A nanobody against a phage cupin domain

The starting design was a nanobody modelled against a cupin domain-containing protein from an uncultured Caudovirales phage. All structures and binding outcomes here were computed, and none was measured.

Target sequence: MKKYKLSESGDRGWFIGAFDRAVWKTDQFEVAYMFNPKGDISPKHLHKVAKELSLIVSGHVIANGEHFTAGEIFEVMPGEELYCEYLEDTVTVCVKTPSILNDKYYI

Starting nanobody: QVQLQESGGGLVEAGGSLRLSCLGSGLDLSDYLVGWFRQAPGKEREFVASIKARTDSTNYADSVKGRFTISRDNAKNTVYLQMSSLKPEDTAVYYCAGEYYSSLLVWGQGTQVTVSS

In silico complex, binder last:
Amino acid sequence: MKKYKLSESGDRGWFIGAFDRAVWKTDQFEVAYMFNPKGDISPKHLHKVAKELSLIVSGHVIANGEHFTAGEIFEVMPGEELYCEYLEDTVTVCVKTPSILNDKYYI
Amino acid sequence: QVQLQESGGGLVEAGGSLRLSCLGSGLDLSDYLVGWFRQAPGKEREFVASIKARTDSTNYADSVKGRFTISRDNAKNTVYLQMSSLKPEDTAVYYCAGEYYSSLLVWGQGTQVTVSS
Repeated sequence: MKKYKLSESGDRGWFIGAFDRAVWKTDQFEVAYMFNPKGDISPKHLHKVAKELSLIVSGHVIANGEHFTAGEIFEVMPGEELYCEYLEDTVTVCVKTPSILNDKYYI
Repeated sequence: QVQLQESGGGLVEAGGSLRLSCLGSGLDLSDYLVGWFRQAPGKEREFVASIKARTDSTNYADSVKGRFTISRDNAKNTVYLQMSSLKPEDTAVYYCAGEYYSSLLVWGQGTQVTVSS
């Protein structure tokens, strides 16, 4: 059994994926534990190749004008625009497939 | 602590040039997707330009293509926005933002650019 710390093995919450510091290195998918403080935004962006699922563990996010709280999941398809506003300190688990560097585009 | 600090804003006449700088502290900007955004009074923050991690591939908003150039100097841990042929409609507060693998987006405090006619 091996022990890892998120702060040492991933970068900014991403601990599985196609990057050097991944706890589990794979190009098939990536996984993050993410924190966004109240008032934060994710400016309009898209991913050209990857599909993304975001599970809200706690908090409150508005994603493309729709409200999401604990236990809710939103799915973003490749090429779909996403804009987020965080109404509370929010924790999410994010899964993207495949794991590809530089797939995110601001618009 | 991870921080971004913008500088280089100011007052400039239409047709003039400015270079904005985004200095990273507590992070290596060469590993980041770095973007410049701007916000004019009464408007929403809008995308201006971005430079991708490690490959230096760039993207621009249509409104600035051919006039603005984003670049990276890894030795100085700095991303630049070279603005040329400035127009009054380019007047805004300019923000840099950095993201590593879709992690938390780090925002700078902003620098004011004012273009007089």

Residues are numbered sequentially along each chain, without an antibody scheme. The binder's CDR3 ran across target D11, R12, W14 and N36, and its E99 formed a salt bridge with target K104 and a hydrogen bond to target Y106. CDR1 and CDR2 met the target's C-terminal stretch, while framework residues F37, F47 and W107 covered target P43, Y106 and their neighbours. This design was the first baseline, the running best on which swaps were made.

The first variant combined R54L in CDR2 with Y100R, Y101K and S103P in CDR3, and ranked level with the baseline. Binder R100 and K101 made salt bridges with target D11 and E30. However, K101 also lay near the like charge of target K96, and binder S102 lost its hydrogen bonds, so gains and losses may have cancelled.

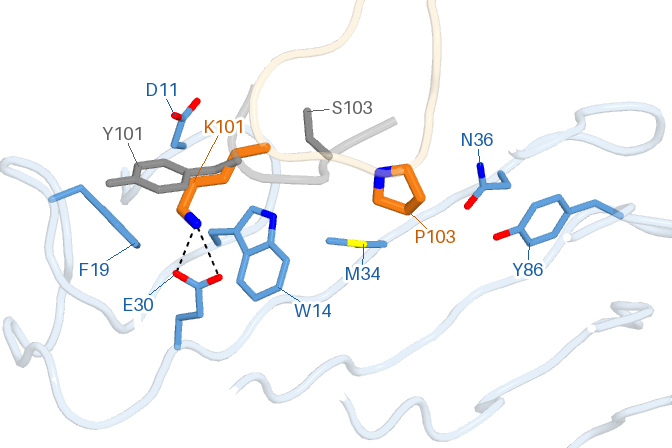
Y101K and S103P near target W14, E30 and M34, with old side chains gray, new ones orange and target residues blue. The close-ups each come from a single predicted structure, whose polar contacts are dashed; the text follows the consensus of the predictions, so the two can differ.

L33W in CDR1 and K52T in CDR2 left the ranking about the same. The tryptophan kept contact with target Y106 but not K104, and the short threonine gave up a hydrogen bond to the target K104 backbone. Those contacts appeared dispensable.

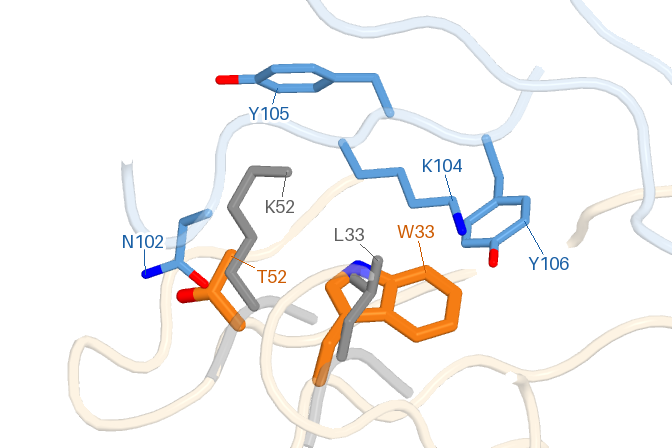
K52T and L33W beside target N102, K104 and Y106.

A variant with T55D in CDR2 and Y101D performed much like the baseline. Binder position 55 only grazed the target either way. The aspartate at 101 lost contact with target A18 and L101 but kept its backbone hydrogen bond to target W14, suggesting that the ring was not essential in this pose.

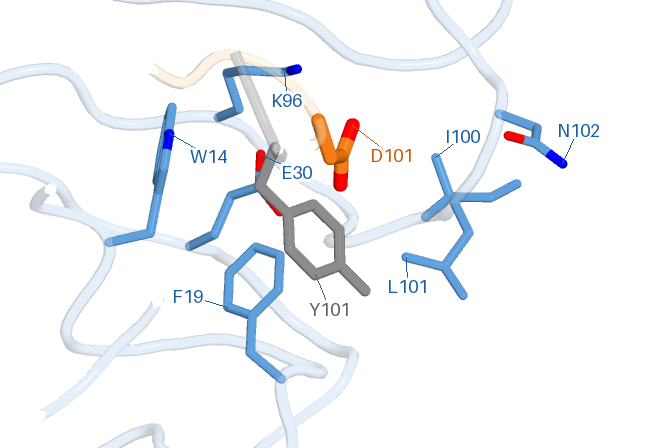
Y101D near target W14, F19 and L101.

Pairing S50A in CDR2 with Y101F also produced a tie. The alanine had no lasting contact. The phenylalanine lay against target A18, F19, I100 and L101, a largely nonpolar patch suited to it, but the tyrosine's hydrogen bonds were gone.

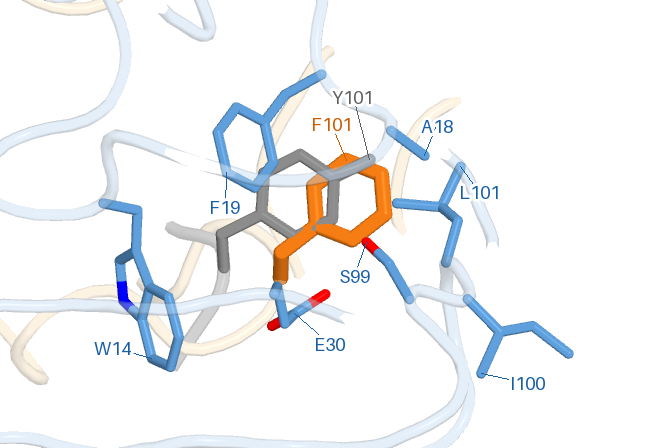
Y101F among target A18, F19, I100 and L101.

G26S and Y32K, both in CDR1, made no real difference to the ranking. Neither new side chain held a contact, and the old tyrosine had only brushed target D11.

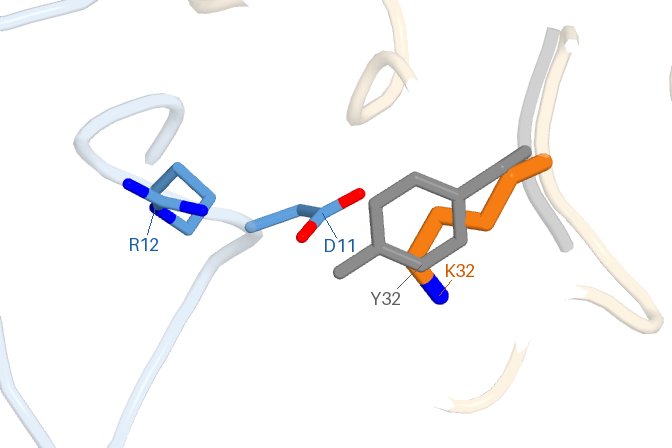
Y32K near target D11 and R12.

With K52N and N59W in CDR2 and Y100D and S103W in CDR3, the design ranked far lower. No reliable pose emerged, so contacts could not explain the drop. An aspartate facing target D11 might have been repelled, but no swap was isolated.

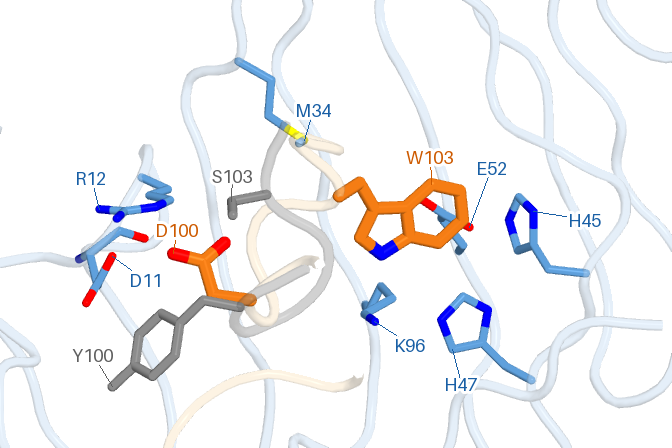
S103W and Y100D near target D11, R12 and M34, with the variant overlaid on the earlier design's pose.

The variant carrying L33Y and Y100W underperformed in silico. Binder Y33 touched target Y106 but not K104, while W100 spread from target D11 onto G10 and F19. The contacts offered no clear cause, though they showed that a larger ring touching more residues need not help.

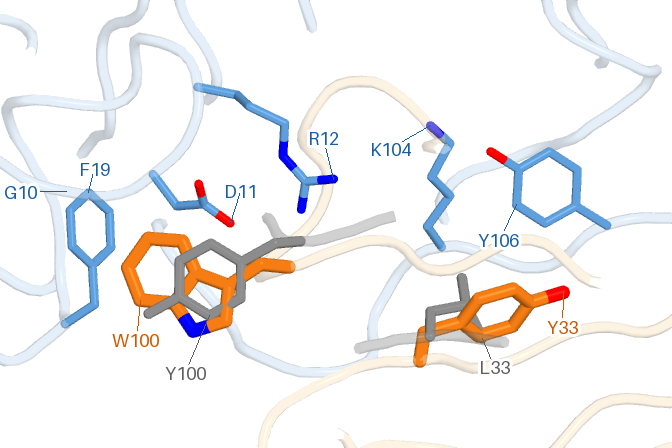
Y100W and L33Y with target G10, D11, F19 and Y106.

N59Y alone ranked alongside the baseline. The tyrosine rested on target Y105, which the asparagine had scarcely reached, but this extra CDR2 packing brought no predicted benefit.

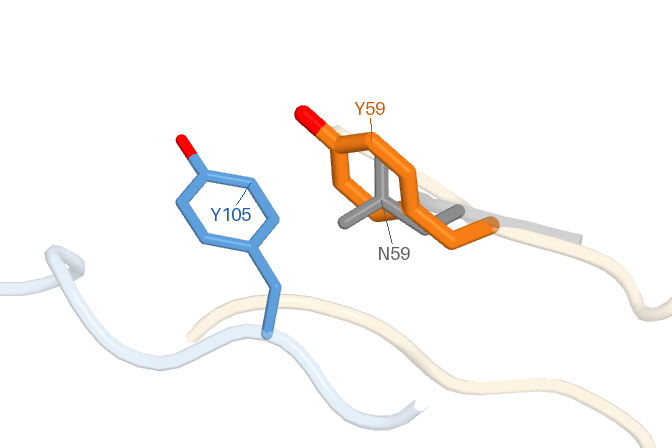
N59Y beside target Y105.

Combining K52N and N59W with the CDR3 swaps S103Q and L104Y lowered the ranking. Again the binder could not be placed with confidence. Both variants with uncertain poses shared K52N and N59W, which cast suspicion on that pair without proving it responsible.

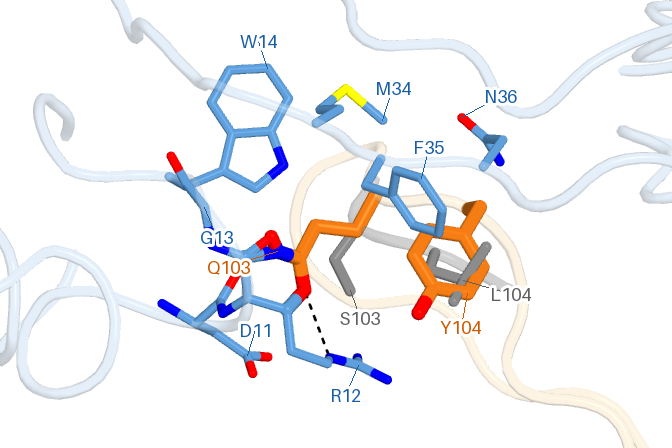
S103Q and L104Y near target R12, M34 and N36.

L104R in CDR3 outperformed the baseline in silico. The leucine had touched only target N36, whereas the arginine also reached P37 and formed a salt bridge with D40. A long, positive side chain probably suited this polar, acidic spot better. The swap was carried forward.

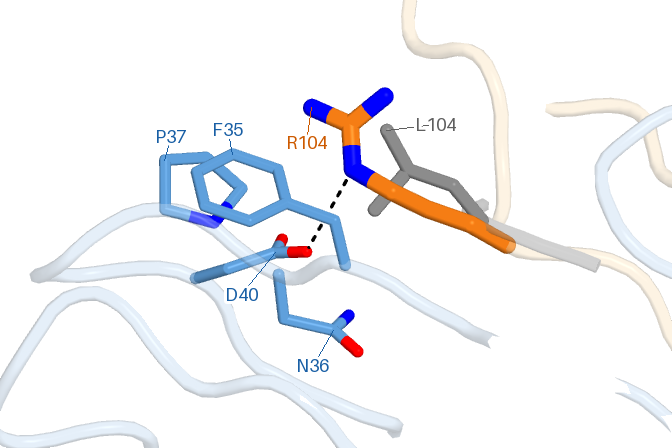
L104R with target N36, P37 and D40.

K52R and E99D together ranked higher still. Binder R52 reproduced the lysine's contacts, and D99 kept the salt bridge to target K104 and the hydrogen bond to target Y106, now packing on that ring too. Elsewhere, binder R45 met target I41, and binder Y100 hydrogen-bonded to target D11. Neither swap could be credited alone, and both joined the baseline.

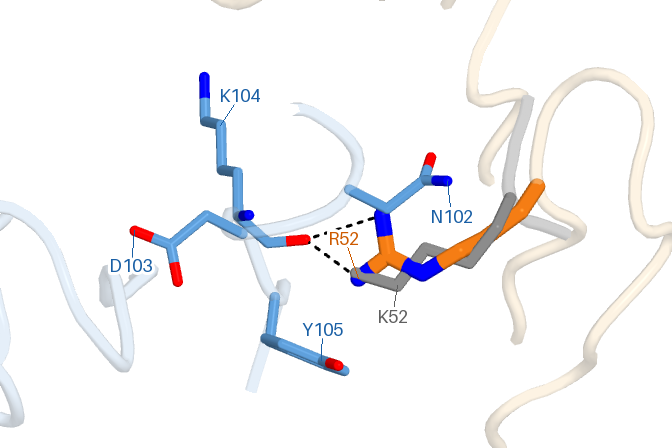
K52R beside target N102, K104 and Y105.

Y32Q and L33N in CDR1, with Y100I and S102E in CDR3, outperformed that baseline in silico. The pose shifted, and both CDR1 positions let go of the target. Binder I100 left target D11 and R12 to pack on target Y106, forming backbone hydrogen bonds to it and to target K104. Binder E102 traded contacts with target W14 and K96 for a salt bridge to R12 and a backbone hydrogen bond to K104, despite the nearby negative charge of D11.

The shift also brought binder D99 into a salt bridge with target R12, and framework residues E44 and R45 against target Y83. Two carboxylates around one arginine, together with the backbone bonds, plausibly anchored the new arrangement. All four swaps were kept.

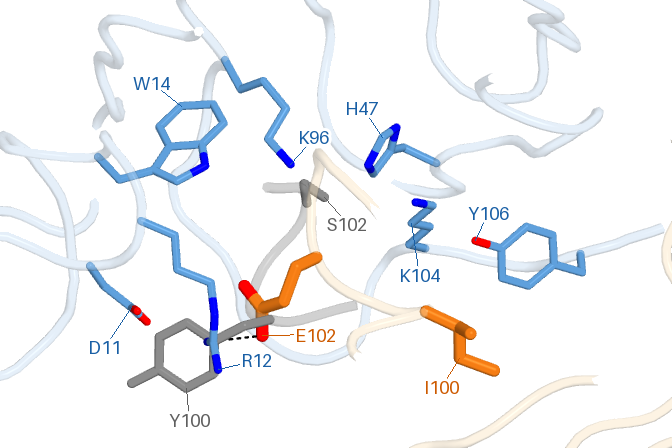
S102E and Y100I with target D11, R12, K104 and Y106.

The reversion I100Y ranked far lower. The tyrosine returned to target D11 and R12, the pose shifted, and both the backbone bonds at binder position 100 and the salt bridge from binder D99 to target R12 disappeared. This single swap showed that the isoleucine mattered, perhaps because its compact, branched shape favours an extended backbone beside target Y106.

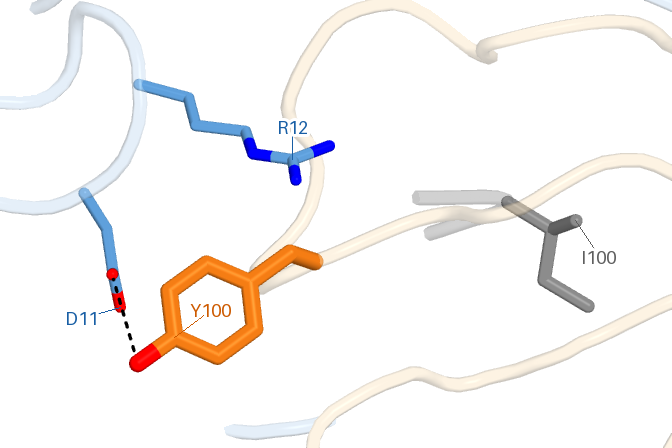
I100Y near target D11 and R12, with the old binder overlaid on the new pose.

A CDR3 bearing I100L, S103R, R104V and L105M underperformed by a wide margin in silico. In a changed pose, binder L100 had no stable contact, R103 left target W14 and M34 for R12, and V104 lacked the arginine's hydrogen bond to the target F35 backbone. Binder M105 still covered target P43. The leucine's lost contacts fitted a need for isoleucine, although any of the swaps could have contributed.

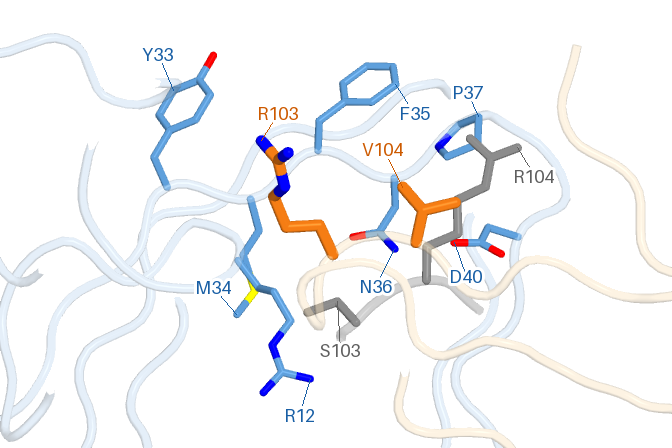
S103R and R104V near target R12, M34, F35 and P37, with the old binder overlaid on the new pose.

D99E on its own ranked lower. The glutamate paired with target K104 and Y106, as in the starting design, and abandoned target R12. The pose moved and binder I100 lost its backbone bonds. One extra methylene apparently favoured the older arrangement, even with the charge unchanged.

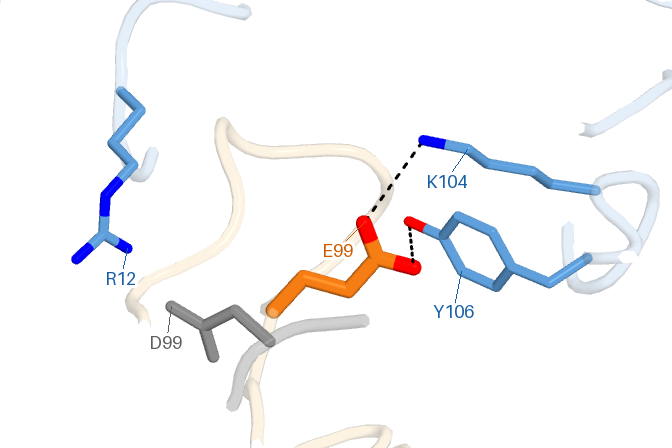
D99E with target R12, K104 and Y106.

The ranking fell steeply with D99Y, I100M, Y101L and S103R. As the pose shifted, binder Y99, M100 and R103 barely reached the target, and binder L101 moved from target K104 and Y106 toward F19. The salt bridge from position 99 and the backbone bonds from position 100 were lost together, so the cause could not be narrowed.

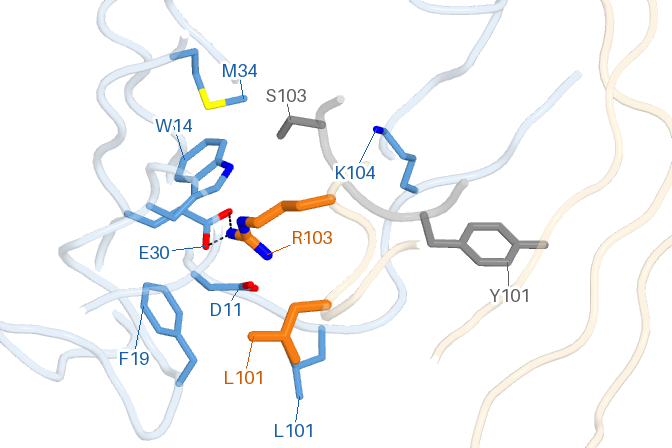
S103R and Y101L near target D11, W14, F19 and K104.

D99Q ranked far below the baseline. The neutral amide could form no salt bridge and only skimmed target Y106, while the pose changed and binder I100 again lost its backbone bonds. Since glutamate had cost less, both charge and length seemed to matter here.

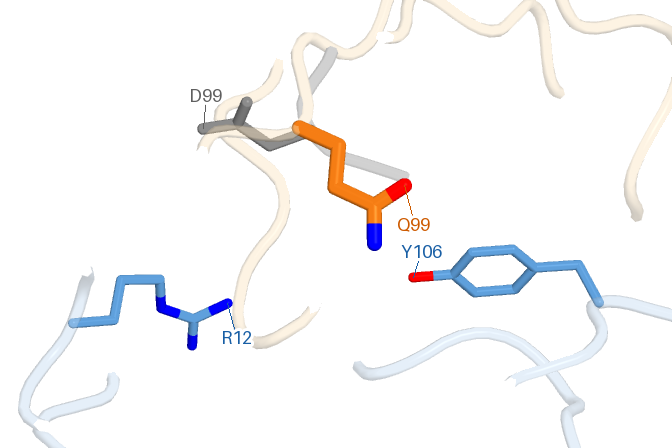
D99Q near target R12 and Y106.

Reverting I100Y and E102S together underperformed heavily in silico. The pose shifted, with binder Y100 back on target D11 and binder S102 back on target W14 and K96. Both salt bridges to target R12 vanished. Because I100Y alone had already caused a large drop, the glutamate's own contribution remained unknown.

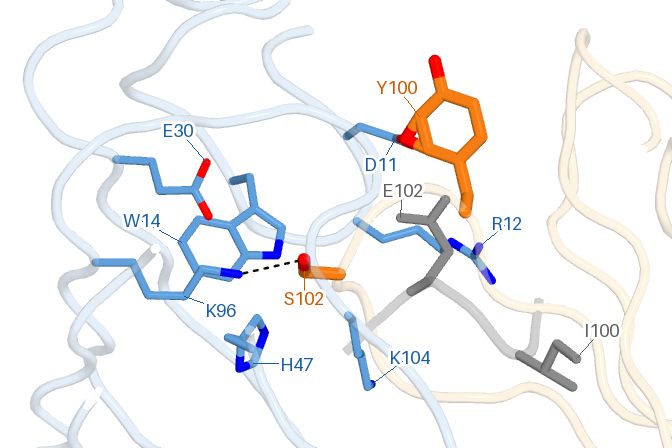
E102S and I100Y with target D11, R12, W14 and K96.

The best design overall carried Y32Q, L33N, K52R, E99D, Y100I, S102E and L104R. It ranked far higher than the start, and its interface was predicted with confidence.

Final nanobody: QVQLQESGGGLVEAGGSLRLSCLGSGLDLSDQNVGWFRQAPGKEREFVASIRARTDSTNYADSVKGRFTISRDNAKNTVYLQMSSLKPEDTAVYYCAGDIYESRLVWGQGTQVTVSS

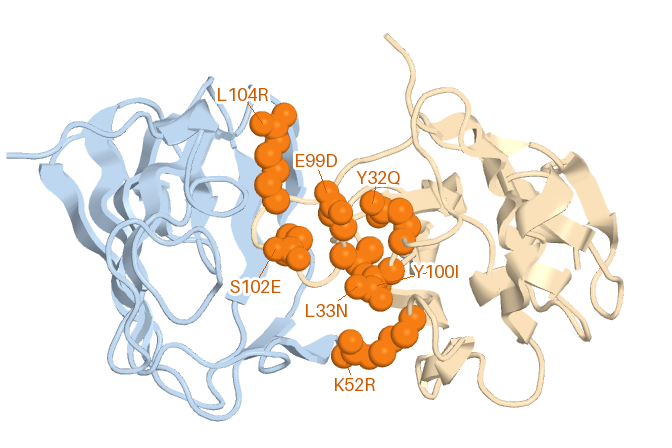
The whole final complex, with the target pale blue, the binder pale orange and side chains that differ from the start as orange spheres.

For this target, the predictions favoured an interface carried by CDR3 and the framework. The firmest preferences were a short, acidic aspartate at binder position 99, facing target R12, and isoleucine at 100, lying on target Y106 with backbone bonds to target K104 and Y106. Arginine was favoured at binder position 104, where it first paired with target D40 and ended up bonded to the target F35 backbone.

Less directly tested were an aromatic ring at binder position 101 against target K104 and Y106, glutamate at 102 beside target R12, and a small polar serine at 103 by target W14 and M34. Binder F37, F47, L105 and W107 gave nonpolar cover to target P43 and Y106, while binder E44 and R45 met target Y83. The predictions argued against lengthening or neutralising binder D99 and against tyrosine at 100. Larger residues at 103 and the K52N and N59W pair appeared only in lower-ranking combinations, and added aromatic bulk in CDR1 or CDR2 brought no predicted gain.